A minibinder against an NADPH-dependent FMN reductase-like protein

We start with a 75-residue minibinder that lays its second strand alongside a strand of the target, an NADPH-dependent FMN reductase-like domain-containing protein from Peptoniphilus faecalis. Every structure here, and every gain or loss, is computed rather than measured.

Here is the target: MHIVCVIGSNYDKSIGAQIILNIVKSLGHNYTYEILDLKNLNTRFCLGCGSCFNTGLCPLDSVDDLSFIKNTLKSADIIILYSSVYVLSVSGLMKNLIGRCVLYCHTLELGGKLGFTITSTSETGGQKVSEYLKQVQTSMRIKNLDNYIYRKVDNNVSDFILEVSKKLITK

And here is the starting binder: HPPARSPKRLIIRPPGGDGPPVRARLPPETVLALPLDIGTILEIFFAADPDELPRLREFIRRLRRRGYRVELTRQ

Backbone model:
């Protein structure tokens, strides 16, 4: 099974990558993995132009990294969406990716894949963001299996990694 | 325009590590912040400024002193 992890965090001191890489370390080589930190990818803002609904293609996909990201998502058996909480919402990077992928809510090209979400926050705001990410996966017909919230004030990242890893192993 | 960033591919193999590599696209500051107890084979793609190369080379030396096999190439 192939696991694709998307990290949507601008300014989190690499916490998302650390969490994801430790989950990968815990799961071991029984899976294959690809990790996409959106901060390292070119994702131009969605223009809101509607061209994708008319043509089936976003015109920006030929000039940024979205075609690569989309192909990587299509290759996955399991999709993990990671976002930090920013102003009571997902990060701007995550929000823009979702907007650029809005056509998947209609074409259902990701349908039948398994999904998890991870939300990180300092203390509060995680529940609404976690619910939003679940709704995004469900709208794309990804089978959302579980949704995790990491609160930095709890300072228990090892227990969090074990919990998420156990859930992925049972699938 | 900021100076052109150079695409890089970094492969990190822990001592006695086997299995398929974890493929990752990570920003350079995340690569430099990786812990030295890496437990899996990593294949990392990133773009680096020339100013980051001295810190990246030092990070690679530290991993090699811990017995890791590390390769850095152009993407």
């Amino acid at each position: 099974m192939h696991i694709v992890c998307v990290i949507g965090s601008n300014y989190d001191k690499s916490i998302g990558a650390q969490i994801i890489l430790n989950i990968v370390k815990s799961l071991g080589h029984n899976y294959t993995y690809e990790i996409l930190d959106l901060k390292n990818l070119n994702t131009r803002f969605c223009l809101g132009c509607g061209s994708c609904f008319n043509t089936g293609l976003c015109p920006l996909d030929s000039v940024d990294d979205l075609s690569f990201i989309k192909n990587t998502l299509k290759s996955a058996d399991i999709i993990i969406l990671y976002s930090s909480v920013y102003v009571l919402s997902v990060s701007g990077l995550m929000k823009n990716l979702i907007g650029r992928c809005v056509l998947y809510c209609h074409t259902l090209e990701l349908g039948g894949k398994l999904g998890f979400t991870i939300t990180s926050t300092s203390e509060t705001g995680g529940q609404k963001v976690s619910e939003y990410l679940k709704q995004v996966q469900t709208s794309m017909r990804i089978k959302n299996l579980d949704n995790y919230i990491y609160r930095k004030v709890d300072n228990n990242v090892s227990d969090f990694i074990l919990e998420v890893s156990k859930k992925l192993i049972t699938k | 325009h900021p100076p052109a960033r150079s695409p890089k591919r970094l492969i990190i193999r822990p001592p006695g590590g086997d299995g398929p590599p974890v493929r990752a696209r990570l920003p350079p500051e995340t690569v430099l912040a990786l812990p030295l107890d890496i437990g899996t084979i990593l294949e990392i793609f990133f773009a680096a400024d020339p100013d980051e190369l001295p810190r990246l080379r030092e990070f690679i030396r530290r991993l090699r002193r811990r017995g890791y096999r590390v390769e850095l190439t152009r993407q």

The binder's R23 and R25 pair backbone to backbone with target Y33, I35 and D37. Beside them, binder V22 rests against target V24, Y33 and I35, while the loop and helix that follow reach target N40, K39 and S14. This is our working design, and a variant takes its place only by improving on it.

Variant 1. We begin with P20F, A24W and G39Y. The binder's loop residue P20 rests on target T32, while its A24 and G39 only graze target I35 and K25, respectively. With the working design as the baseline, these replacements sharply lower predicted affinity. No reliable pose emerges, so there are no new contacts to read. Three aromatic rings may be more than these sites can hold.

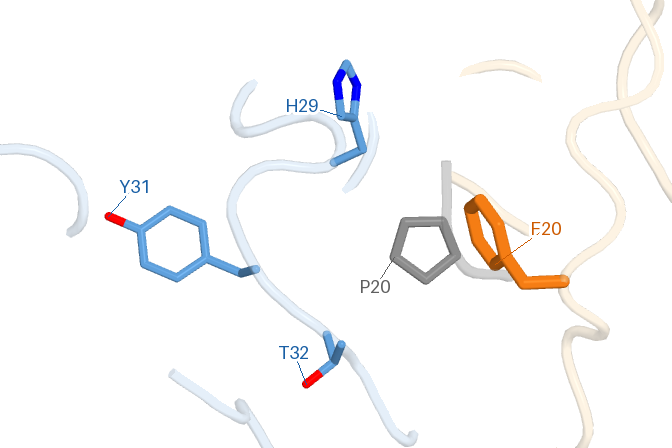
P20F overlaid on the earlier pose near target H29, Y31 and T32, with the old side chain gray, the new one orange and target residues blue. Dashes in these pictures mark polar contacts in a single prediction; the text counts only contacts that most of the models share.

Variant 2. Next come R25K, D37Y and F45Y. Binder R25 pairs with the target strand and leans on target L36 and F68; binder D37 and F45 make backbone hydrogen bonds to target K25 and N40, respectively. Basically, the set pushes predicted binding far downward. The complex is too uncertain to show why, especially as backbone bonds could in principle survive such changes.

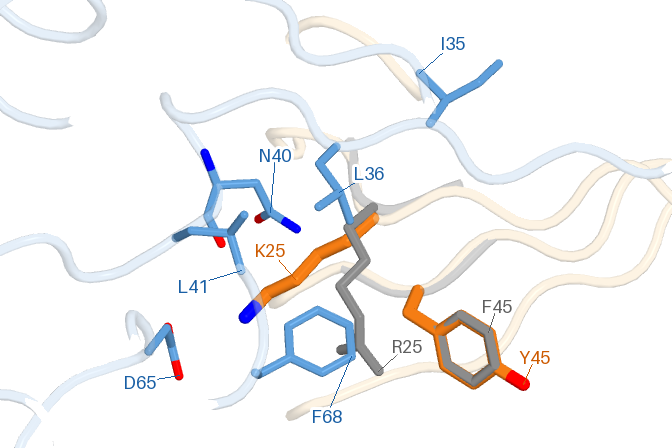
R25K and F45Y overlaid on the earlier pose near target L36, N40 and F68.

Variant 3. Now R25K comes with E29K and T30E. Besides the strand-pairing R25, this changes the binder's first helix, where E29 forms a salt bridge with target K39 and T30 hydrogen-bonds to target S14. The computed result is much weaker binding, with no dependable placement. Putting a lysine opposite a lysine may hurt, though the replacements cannot be separated.

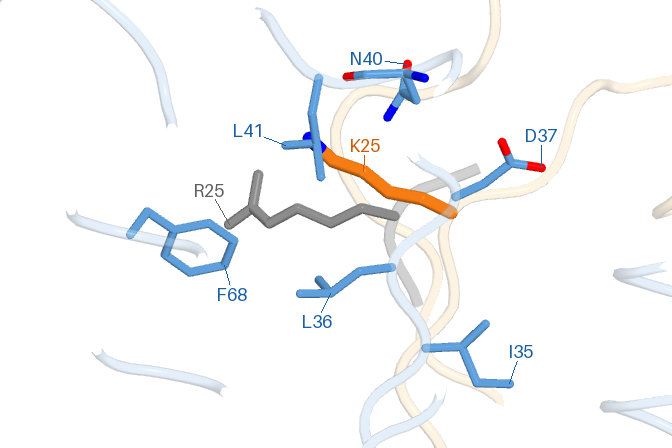
R25K overlaid on the earlier pose near target L36, D37 and F68.

Variant 4. Consider G19A, R23P and R25Y. Binder G19 brushes target H29, both arginines pair with the target strand, and R23 also forms a salt bridge with target E34. Given these replacements, the model would expect greatly diminished binding, and it finds no convincing pose. Proline is a natural suspect, since it lacks the backbone NH that strand pairing uses.

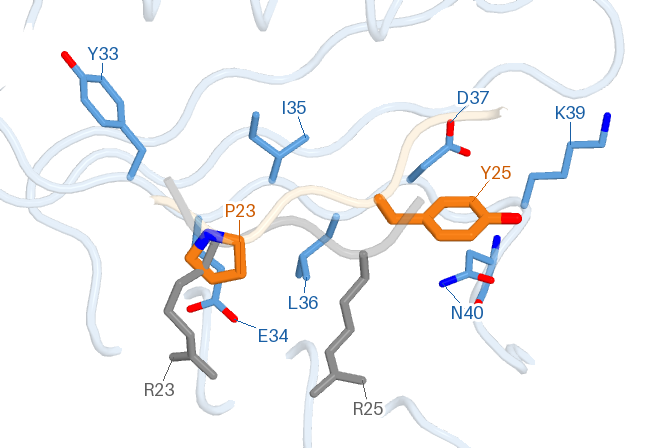
R25Y and R23P overlaid on the earlier pose along target Y33, E34, I35 and D37.

Variant 5. Here we have D18E, A24M and L42M, at binder positions that only skim target H29, I35 and L21, respectively. The prediction is probably a much worse binder, without a settled pose. Such faint contacts do not explain the loss, although a longer side chain at position 24 might crowd the paired strands.

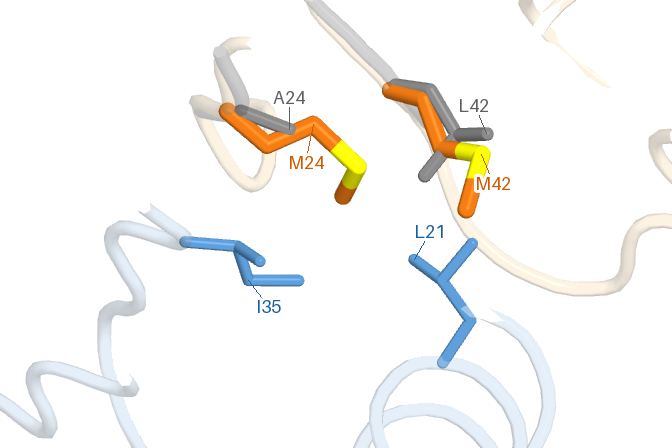
A24M and L42M overlaid on the earlier pose near target L21 and I35.

Variant 6. Take L26F by itself. Binder L26 sits in the loop just past the pairing strand and makes a backbone hydrogen bond to target N40. Against the working design, L26F raises predicted affinity. F26 keeps that bond and now nestles against target A17, L21 and I35. The larger ring probably fills a hydrophobic patch between target helix and strand that leucine left uncovered. We carry L26F forward.

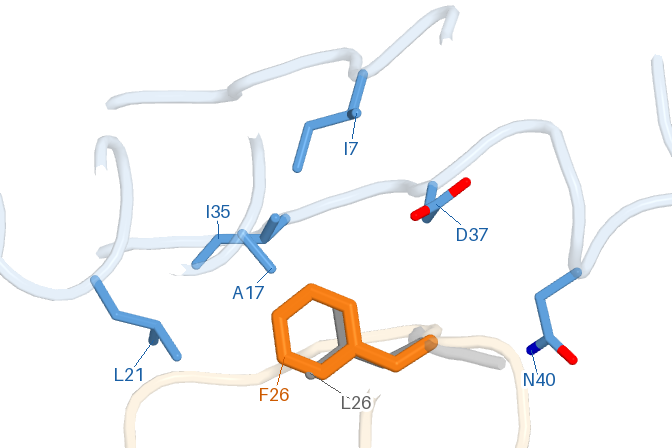
L26F among target A17, L21, I35 and N40.

Variant 7. We turn to R23K, F26H and G39D. Binder R23 pairs with the target strand and bridges to target E34, F26 covers the hydrophobic patch, and G39 lies at the edge of target K25. Together they push modelled binding steeply downward, and the pose becomes unreliable. Histidine may be too polar for that patch, but it is not tested alone.

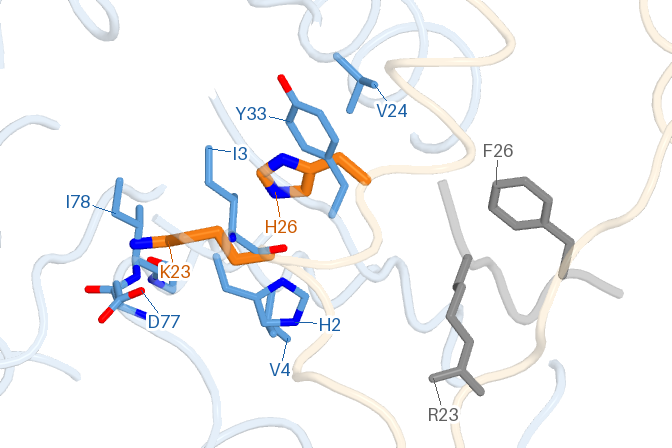
F26H and R23K overlaid on the earlier pose, with target V4, V24 and Y33 among the residues drawn.

Variant 8. Now try R23T, R25L and L42N. Both binder arginines belong to the strand pairing, and L42, in the binder's third strand, just reaches target L21. The calculation gives far weaker binding and no trustworthy arrangement. Perhaps the shorter side chains cannot reach target E34 and F68, or asparagine sits poorly beside the nonpolar target L21.

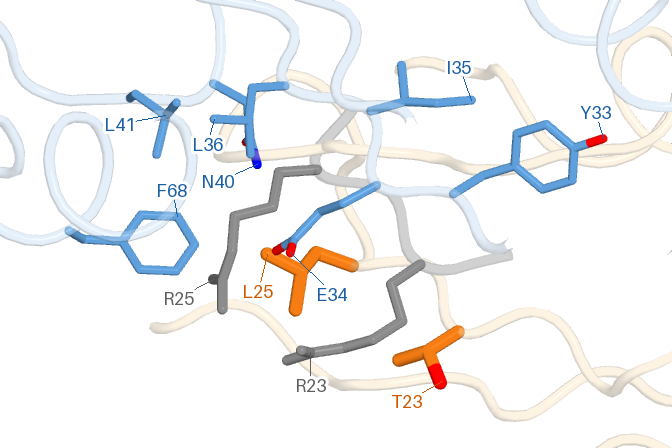
R25L and R23T overlaid on the earlier pose near target E34, L36 and F68.

Variant 9. This one combines G19Y, P20D and R25W. Binder G19 has no lasting target contact, P20 lies on target T32, and R25 lies across target L36 and F68. The model expects severely diminished binding and cannot place the binder with confidence. A remodelled loop or an oversized ring could each be responsible.

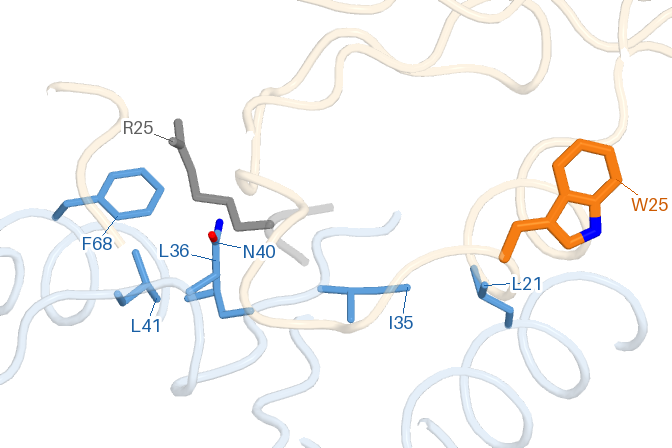
R25W overlaid on the earlier pose near target I35, L36 and F68.

Variant 10. Next are S6R, P21Q and R25Y. Binder S6 makes no consistent contact, P21 grazes target Y33, and R25 still pairs with the strand beside target L36 and F68. The prediction here is probably a better binder. R6 forms a salt bridge with target D65, hydrogen-bonds to the backbone of target N40 and touches target L41. Q21 adds backbone pairing with target Y33, plausibly because glutamine has the NH that proline lacks. Y25 keeps its pairing and covers target E34, L36 and F68. Binder P20 settles against target V24, G28 and Y33, although R23 loses its salt bridge. Since R25Y also appears in variant 4, its company evidently matters. All three replacements enter the working design, sharing the credit.

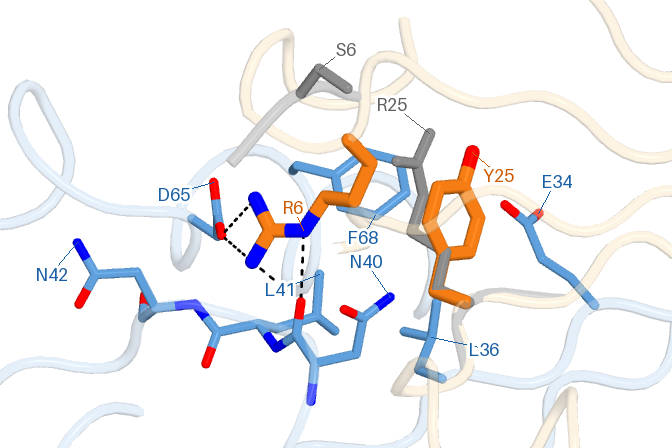
R25Y and S6R near target E34, L36, N40, D65 and F68.

Variant 11. Now we make K8E, P27S and P35D. Binder K8 and P35 have no regular target partner, while the loop residue P27 rests on target D37, K39 and N40. Relative to the working design, the combination raises predicted affinity. E8 stays clear of the target, S27 retains only target N40, and D35 meets target Q18 with a backbone hydrogen bond. Elsewhere in the binder, F26 reaches target D37, T30 bonds to target K39, and A33's backbone bonds to target S14. Removing the prolines may let this stretch fit more closely. We keep all three.

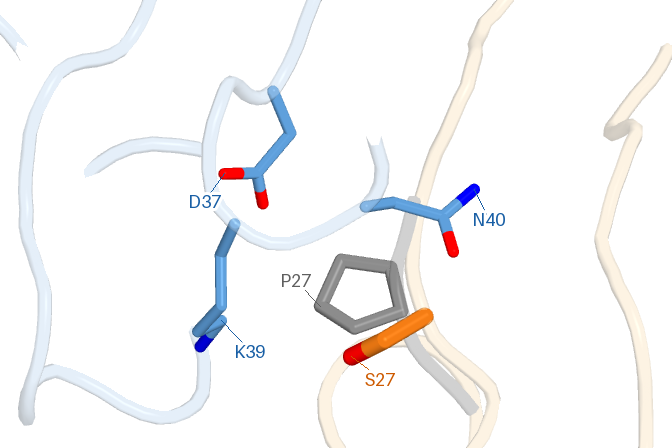
P27S beside target D37, K39 and N40.

Variant 12. Consider H1L, T30Y and D35Q. Binder H1 brushes target F68, T30 rests on target K13 and S14 while hydrogen-bonding to K13 and K39, and D35 engages target Q18. In short, predicted binding moves far downward. L1 remains marginal, Y30 touches target S14, A17 and D37 without threonine's hydrogen bonds, and Q35 loses its partner. Binder Y25 and F45 also lose their backbone bonds to target D37 and N40, and binder L34 leaves target L21. The bulky tyrosine may be levering the surfaces apart.

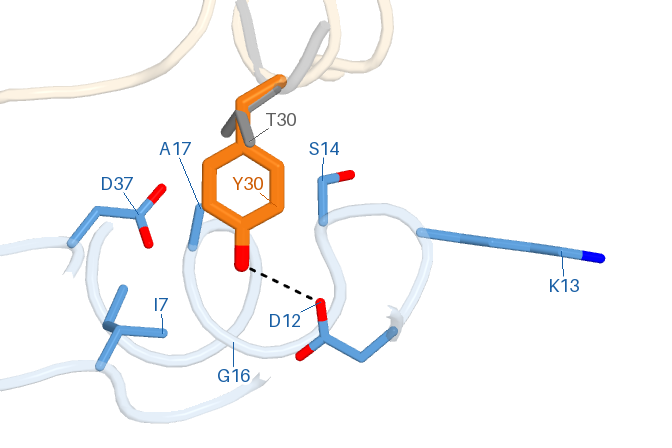
T30Y near target K13, S14, A17 and D37.

Variant 13. Here the replacements are F26M, D37E and L42Y. Binder F26 fills the hydrophobic patch, binder D37 now has a salt bridge to target K25, and binder L42 rests on target L21. The computed binding is much weaker. E37 keeps the salt bridge, but M26 gives up target A17, I35 and N40, retaining L21 and D37, and Y42 has no stable contact. Binder P20 and V22 slip off target V24, and T30 loses target K39. Thinner hydrophobic coverage seems the likeliest reason.

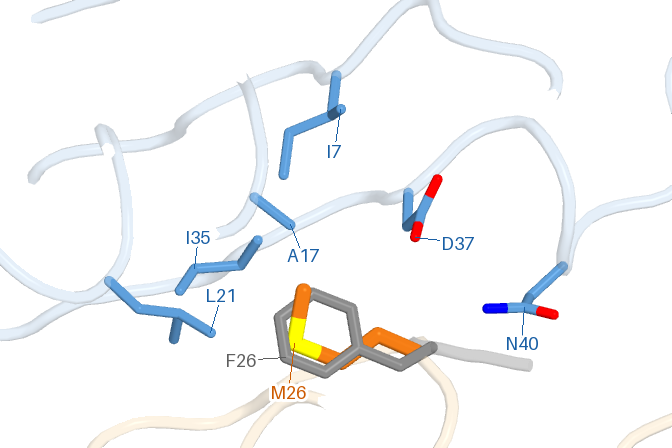
F26M among target A17, L21, I35 and D37.

Variant 14. We move to A24G, Y25R and L42W. Binder A24 skims target I35, Y25 pairs with the strand and covers target E34, L36 and F68, and L42 meets target L21. Given this set, the model expects greatly diminished binding, with no credible pose. Arginine supports a pose in earlier designs, so the explanation may lie in glycine loosening the strand or tryptophan crowding its neighbours.

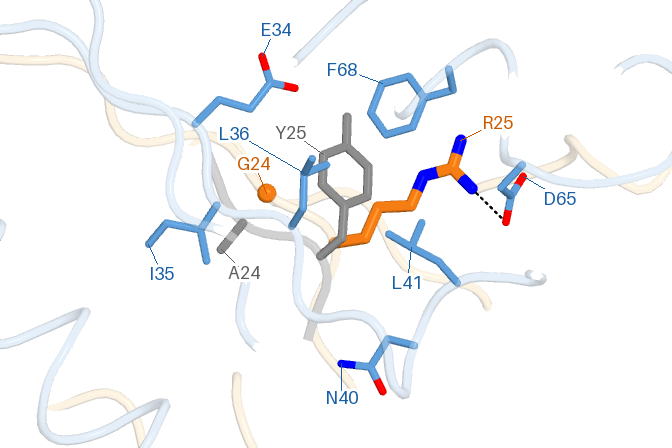
Y25R and A24G overlaid on the earlier pose near target E34, I35, L36 and F68.

Variant 15. Take A24L alone, in the middle of the binder's pairing strand, where alanine hardly meets target I35. The prediction is probably a far worse binder, with no reliable pose, and this time the cause is one replacement. The light contact does not explain it, but a cramped site would, and that also fits the tryptophan and methionine variants.

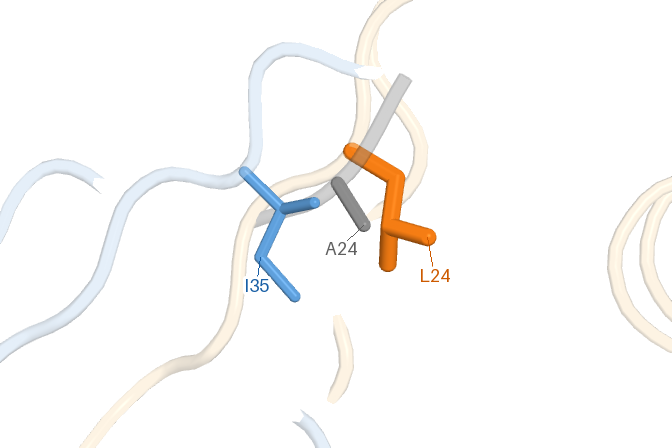
A24L overlaid on the earlier pose beside target I35.

Variant 16. Now come V22Q, L34Y and F46V. Binder V22 sits against target V24, Y33 and I35, L34 touches target L21, and F46 grazes target N40. Compared with the working design, the set sharply lowers predicted affinity and leaves the pose unresolved. A polar glutamine in valine's nonpolar setting is one plausible cause, and extra bulk at position 34 is another.

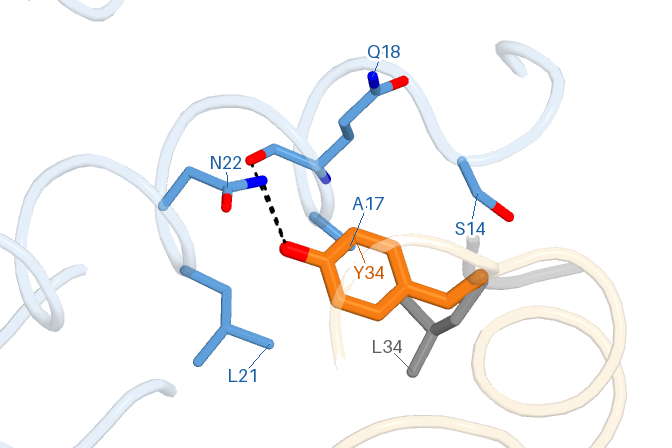
L34Y overlaid on the earlier pose near target A17, Q18 and L21.

The best design overall is variant 11, carrying S6R, K8E, P21Q, R25Y, L26F, P27S and P35D. It is predicted to bind far better than the start, with a confidently modelled interface.

Its sequence is: HPPARRPERLIIRPPGGDGPQVRAYFSPETVLALDLDIGTILEIFFAADPDELPRLREFIRRLRRRGYRVELTRQ

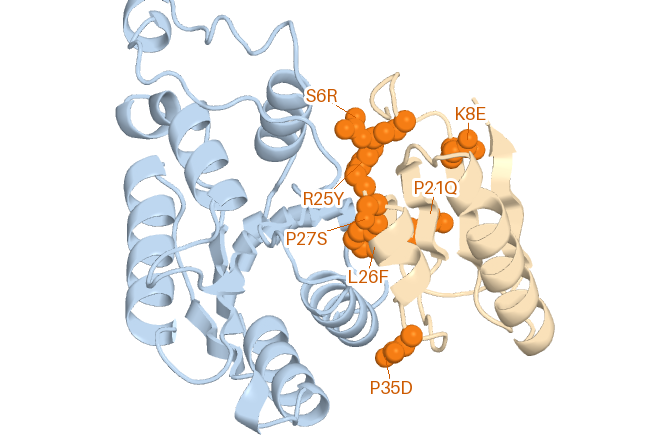
The whole final complex, with the target pale blue, the binder pale orange and side chains that differ from the start as orange spheres.

So what does this target want? The predictions favor an unbroken binder strand from positions 21 to 25, paired with target Y33, I35 and D37. They favor nonpolar side chains beside it: binder V22 against target V24 and I35, leucines at 34 and 42 against target L21, and above all F26 on target A17, L21 and I35, the only gain traced to a single replacement. At binder position 24, they favor staying with alanine.

The other preferences rest on grouped changes. They are tyrosine at binder position 25 over target L36 and F68, arginine at 6 facing target D65, a small hydrogen-bonding threonine at 30 near target K13 and K39, and aspartates at 35 and 37 beside target Q18 and K25. The clearest thing to avoid is added bulk at binder position 24. More tentatively, the predictions argue against proline within the pairing strand, polar groups on the hydrophobic patch, and large rings at binder positions 30 and 42.